Biochemist: The target is an EF-hand domain pair from Hexamita inflata.

Target sequence: MDSDQIFELYCDQSGTMSLQQFLSCVDAQGYTVNQQFIEQMYQFPLNKNTFSNIMLNVKAKCDRTQFIDGIKFVFNQLKKNDQINSEDVQKIFGLKLLRKEYIYNELIDELLDEM

Starting minibinder: MKEFSPALLIAIKNVLRYAIREIAKKAKTEEDKELLKKLVKVYLEIKENGSAKSFTLEEIFKLFIEAIKVLKQ

Folding the sequences together gives this model.
Amino acid sequence: MDSDQIFELYCDQSGTMSLQQFLSCVDAQGYTVNQQFIEQMYQFPLNKNTFSNIMLNVKAKCDRTQFIDGIKFVFNQLKKNDQINSEDVQKIFGLKLLRKEYIYNELIDELLDEM
Amino acid sequence: MKEFSPALLIAIKNVLRYAIREIAKKAKTEEDKELLKKLVKVYLEIKENGSAKSFTLEEIFKLFIEAIKVLKQ
């Protein structure tokens, strides 16, 4: 179900996923796995169904707080570099435009608040 | 000269890992799937090269905004 799309991005042409592809895939999603344990418990290359079953039990280290903080960090870096212009602000924040001085931090907070 | 600082790279990776994971669960349209591919491409470049040579910081941030919109749907 929810693992199908990421499996298709990482699997090879035969529709299976090597150990290295699997490790790259789970790393990109912020999951932590014990490689030795995975190698012992499963035969590689993986088919989609086996991959999906493994993914039901993995733990994620990254969380929503790290996402929000990262968004704010990148935005502030762009601001510091003078890489944000009024056209980009309008595209990003459209119907939620507020007063200019108040805008950047509160617009980012409002954008992220309903996640 | 176009290097991102270590702190900036950490921030970008934190955003990418969460977005990739959550969009992989929620993607419904072809546009969502294309966004997922782009996010993975940025992540892999950072992992391989220590930088995202194919992307400016502005382009990465625009991808993040697209990701936020998918995550809010």

Structural biologist: All the structures and outcomes here come from computer prediction, with nothing measured at the bench.

Biochemist: What do Arg17→Met, Lys25→Arg and Lys62→His do to the binder?

Structural biologist: Predicted binding is greatly reduced. Arg17 rests against target Ala28 and Gly30, whereas methionine finds no lasting partner, and the binder shifts. The other two positions contribute little before or after, so I suspect the loss of Arg17. We keep the starting design as the parent.

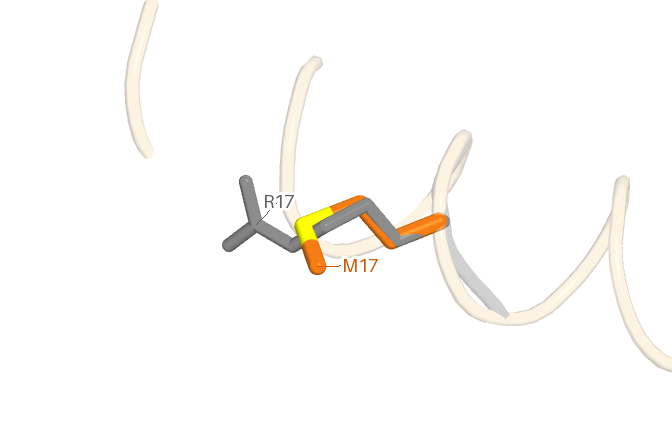
Arg17→Met, with the old binder overlaid on the new pose, the old side chain gray, the new orange, and no target residue (otherwise blue) near enough to draw. Only one of the repeated predictions is pictured each time, with dashes for its possible hydrogen bonds; some don't hold up in repeat predictions, and the text doesn't count them.

Biochemist: What about Ala7→Glu, Lys47→Glu and Lys69→Phe?

Structural biologist: Predicted binding improves, making this the parent. Glu47 trades a salt bridge with target Asp27 for a like-charge encounter, but binder Arg17 now pairs with that aspartate, perhaps compensating. Phe69 reaches target Leu111, while position 7 stays against target Phe73. The credit can't be divided among them.

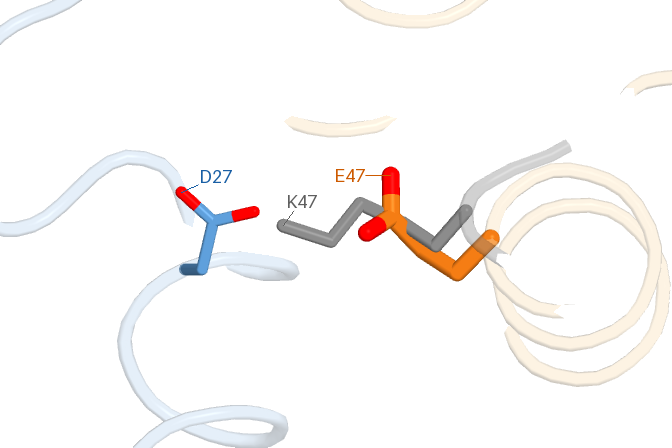
Lys47→Glu beside target Asp27.

Biochemist: And Tyr18→Asn, Lys37→Arg and Ile68→Val?

Structural biologist: They are expected to hurt badly, so the parent stays. On the target, Asn18 loses Arg64, Arg37 loses Leu9, and Val68 retains only Phe67 from a broad hydrophobic patch. The binder moves, breaking Arg17's salt bridge. Any of the three could be responsible.

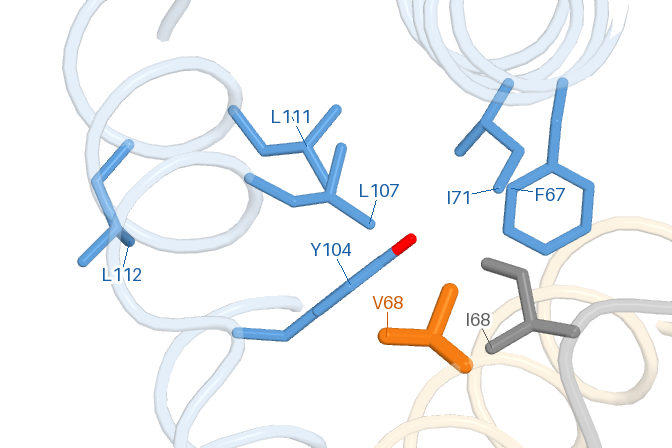
Ile68→Val with target Phe67, Ile71, Leu111 and Leu112.

Biochemist: How do Tyr18→Asp, Lys25→Asn and Lys26→His fare?

Structural biologist: Predicted binding drops sharply, and we discard them. Asp18 still meets target Phe67 but leaves Asp63 and Arg64, and the pose changes despite a new hydrogen bond from His26 to target Arg64. A short acid probably can't replace the broad aromatic surface of tyrosine.

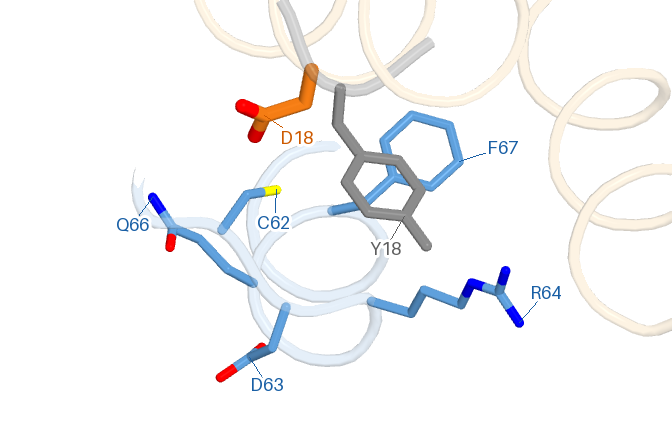
Tyr18→Asp with target Cys62, Asp63, Arg64 and Phe67.

Biochemist: What happens with Tyr43→Phe, Glu58→Leu and Ile68→Ala?

Structural biologist: Together they are expected to help, and become the parent. Phe43 keeps its place against target Asp27 and Ala28 without the hydroxyl's hydrogen bond. Leu58 swaps a polar link to target Gln83 for hydrophobic contact with Ile84. Ala68 gives up target Ile71, Leu111 and Leu112, but binder Phe61 gains Ile71, and binder Ile65 and Phe69 reach target Phe93. The third helix may be settling differently.

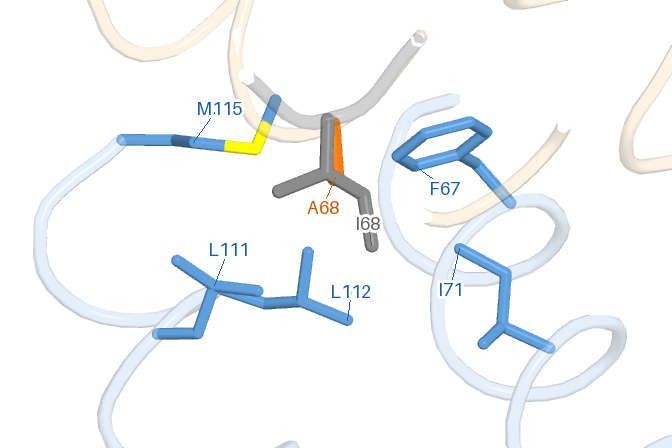
Ile68→Ala with target Phe67, Ile71, Leu111, Leu112 and Met115.

Biochemist: What of Leu8→Val, Ala24→Ser and Lys53→Pro?

Structural biologist: Predicted binding is essentially unchanged, so we retain the parent. The shorter Val8 loses target Phe73 and Val74 but keeps Gln77, apparently at little cost. Position 24 only grazes the target, and position 53 sits in a loop without lasting contact.

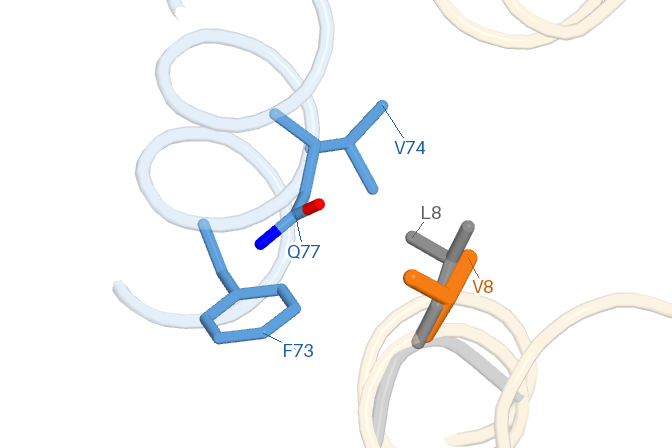
Leu8→Val with target Phe73, Val74 and Gln77.

Biochemist: And Asn14→Thr, Leu44→Lys and Lys72→Ala?

Structural biologist: Predicted binding is improved, and all three carry forward. Thr14 stays against target Gln66. Lys44 keeps target Tyr10 and adds a hydrogen bond to the backbone of Leu9. Ala72 abandons a salt bridge with target Glu114 and meets Ile108, whose hydrophobic surface plausibly suits a methyl group. No single mutation is isolated.

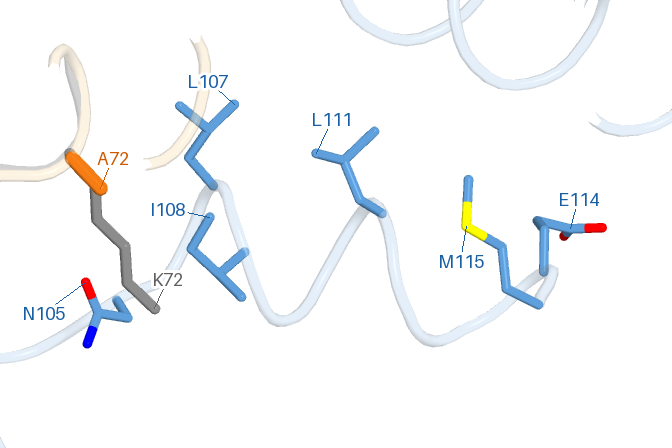
Lys72→Ala with target Ile108, Glu114 and Met115.

Biochemist: What comes of Phe43→Tyr, Glu66→Gln and Ala68→Ile?

Structural biologist: Predicted binding holds level, as does our choice of parent. Tyr43 recovers its hydrogen bond to target Asp27, and Ile68 adds target Ile71, Tyr104 and Leu107. However, neutral Gln66 loses the salt bridge to target Lys96, and binder Ala72 leaves Ile108. These changes may cancel, or each may matter little.

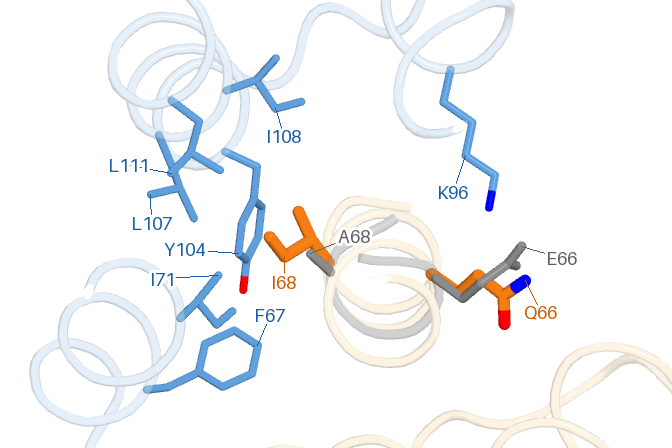
Ala68→Ile and Glu66→Gln with target Phe67, Ile71, Lys96, Tyr104 and Leu107.

Biochemist: How about Lys37→Glu, Leu58→Phe and Phe64→Tyr?

Structural biologist: There is no real change in predicted binding, and they aren't kept. Glu37 leans on target Leu9, the larger Phe58 extends to target Asp88 and Ile92, and Tyr64 adds target Val74. Binder Phe61, Leu71 and Ala72 lose contacts, so the extra bulk seems only to redistribute the packing.

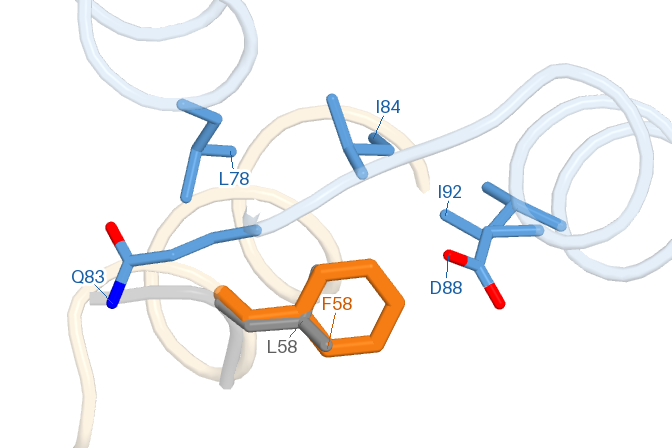
Leu58→Phe with target Leu78, Ile84, Asp88 and Ile92.

Biochemist: What do you see for Arg17→Glu, Phe43→Trp and Lys44→Ile?

Structural biologist: A large reduction in predicted binding, so the parent stands. Glu17 loses the salt bridge and backbone hydrogen bond to target Asp27, whose negative charge would repel it. Trp43 and Ile44 also disengage as the binder shifts. This fits a need for Arg17, though the other mutations may contribute.

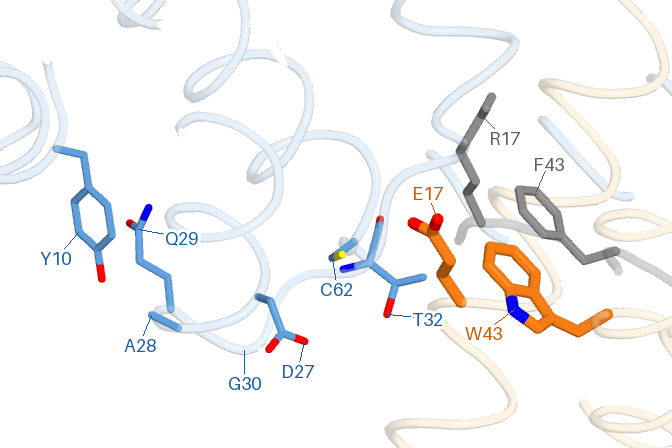
Arg17→Glu and Phe43→Trp with target Tyr10, Asp27, Ala28 and Gly30.

Biochemist: And Leu8→Val with Ala24→Gly and Lys37→Tyr?

Structural biologist: Predicted binding stays about the same, and we leave them behind. Val8 again keeps only target Gln77, while Gly24 merely brushes the target's N-terminus. Tyr37 lies against target Leu9, but binder Leu36 loses that contact. These positions look forgiving.

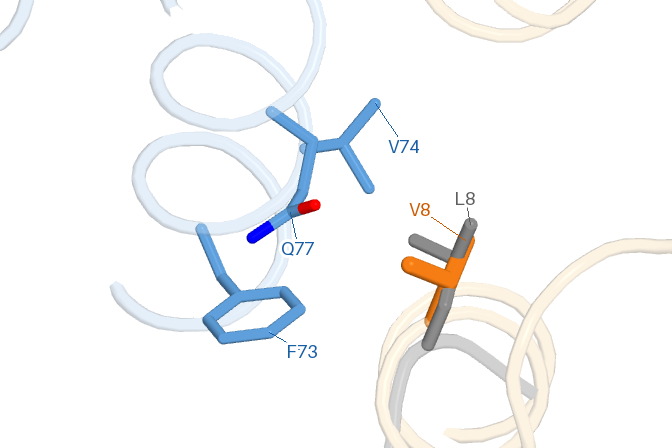
Leu8→Val with target Phe73, Val74 and Gln77.

Biochemist: What about Ala24→Ser, Glu66→Gln and Phe69→Leu?

Structural biologist: They are expected neither to help nor to hurt, so the parent remains. Ser24 stays marginal, Gln66 again lets go of target Lys96, and Leu69 keeps Lys96 but loses target Phe93, Leu97 and Ile108. The contacts don't explain why so much can be spared.

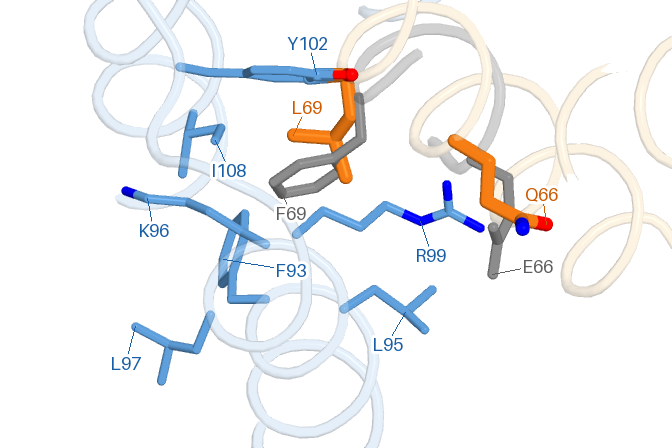
Phe69→Leu and Glu66→Gln with target Phe93, Lys96, Leu97 and Ile108.

Biochemist: Where do Ala11→Leu, Arg21→Trp and Lys33→Arg lead?

Structural biologist: To greatly reduced predicted binding, and we drop them. Arg21 lies along target Gln29, Tyr31 and Ala60 and hydrogen-bonds to the backbone of Cys62. Trp21 does none of this, perhaps because its rigid ring can't follow the same path. Arg33 also loses target Gln5 and the pose shifts, although Leu11 keeps target Phe73.

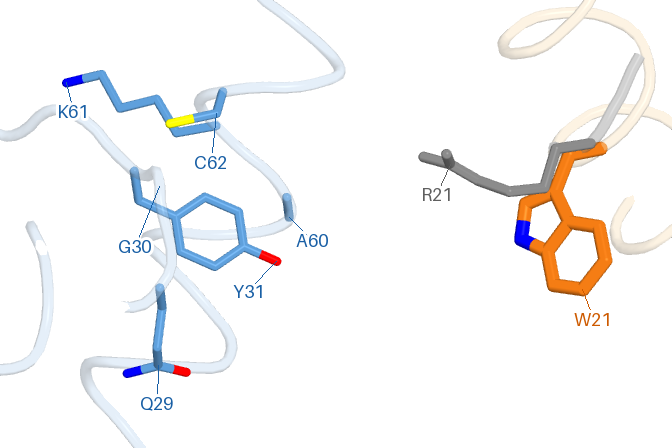
Arg21→Trp with target Gln29, Tyr31, Ala60 and Cys62.

Biochemist: And Lys44→Glu, Leu57→Tyr and Phe61→Val?

Structural biologist: Predicted binding is roughly unchanged, so we stay with the parent. Phe61 nestles among target Ile71, Val74, Phe75, Leu78, Ile84, Ile92 and Met115, a patch that valine hardly reaches. New hydrogen bonds, from Tyr57 to target Gln83 and from Glu44 to target Tyr10, may compensate, as may binder Leu58 reaching Ile92.

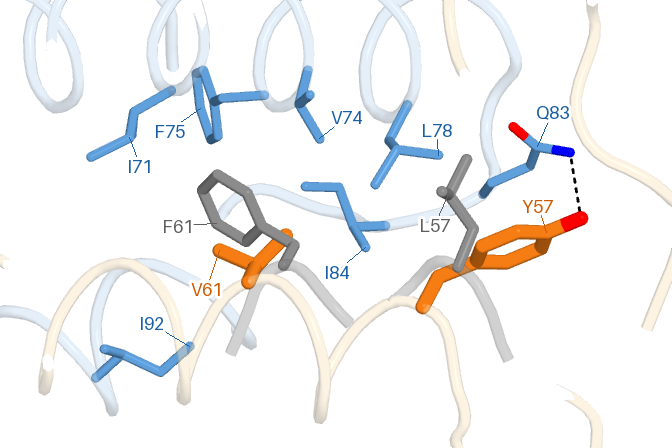
Phe61→Val and Leu57→Tyr with target Phe75, Leu78, Gln83, Ile84 and Ile92.

Biochemist: What happens with Glu7→Asp, Ala24→Ile and Phe61→Asp?

Structural biologist: They are expected to hurt severely, and are set aside. The prediction no longer places the binder reliably, so there are no new contacts to read. Since position 61 accepts valine, I suspect the cost of burying a charge in that hydrophobic patch, though Asp7 or the bulkier Ile24 could contribute.

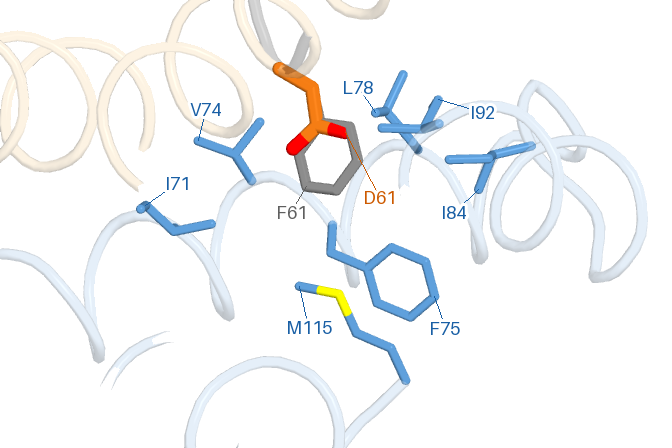
Phe61→Asp overlaid on the parent's pose, with target Ile71, Phe75, Leu78 and Ile92.

Biochemist: How do Tyr18→Ile, Ile20→Tyr and Glu66→Trp fare?

Structural biologist: Predicted binding falls steeply, leaving the parent in place. Ile18 keeps target Asp63 and Phe67 but loses Cys62 and Arg64. Tyr20 leaves target Ala28 and Gln29, Trp66 leaves target Lys96, and the shifted binder forfeits Arg17's salt bridge. Tyr18 again looks important, although it never changes alone.

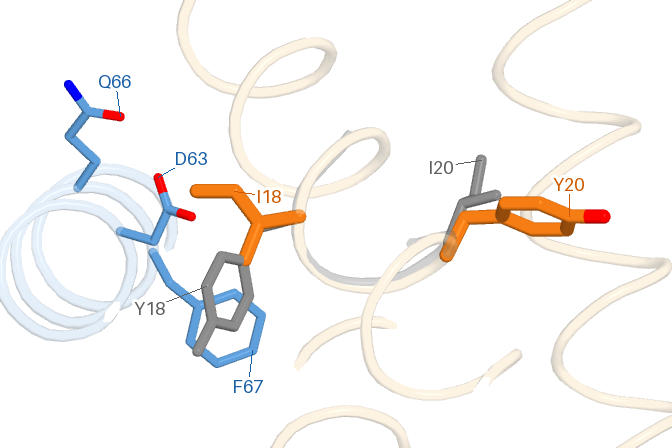
Tyr18→Ile and Ile20→Tyr, with the old binder overlaid on the new pose, and target Asp63, Gln66 and Phe67.

Biochemist: Which design is best overall?

Structural biologist: The one that adds Asn14→Thr, Leu44→Lys and Lys72→Ala. It also inherits Ala7→Glu, Lys47→Glu, Lys69→Phe, Tyr43→Phe, Glu58→Leu and Ile68→Ala. Its predicted binding is greatly improved over the start, with a confidently modelled interface.

Final minibinder: MKEFSPELLIAIKTVLRYAIREIAKKAKTEEDKELLKKLVKVFKEIEENGSAKSFTLLEIFKLFIEAAFVLAQ

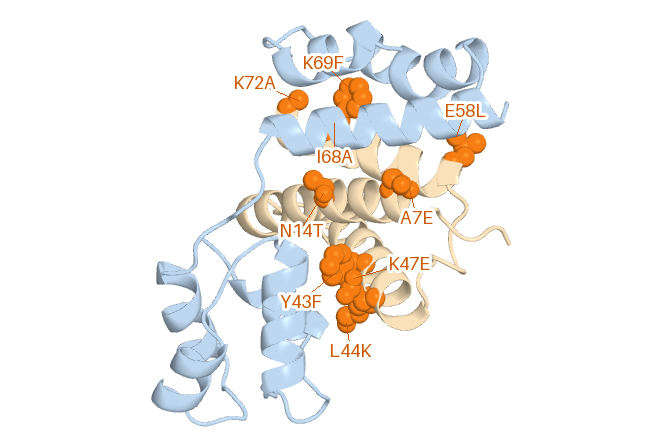
The whole final complex, with the target pale blue, the binder pale orange, and side chains that differ from the start as orange spheres.

Biochemist: So what does this target want from a binder?

Structural biologist: With the caveat that mutations come in groups, the predictions favor keeping the first helix's likely anchors: Arg17 pairing with target Asp27, aromatic Tyr18 against target Arg64 and Phe67, and long, flexible Arg21 reaching the backbone of target Cys62. Every design replacing one of these has much weaker predicted binding and a shifted pose.

On the second helix, they favor phenylalanine or tyrosine at 43, against target Asp27 and Ala28, and a hydrogen-bonding side chain at 44, beside target Tyr10. On the third, they favor hydrophobic residues at 58, 61, 65 and 69, facing the surface around target Leu78, Ile92 and Phe93, with alanine sufficient at 68 and 72. Extra bulk at 58 or 68 brings no predicted gain, and Glu66's salt bridge appears dispensable. They argue most against losing those anchors or putting a charge at 61, and more tentatively against large substitutions at 20 and 43.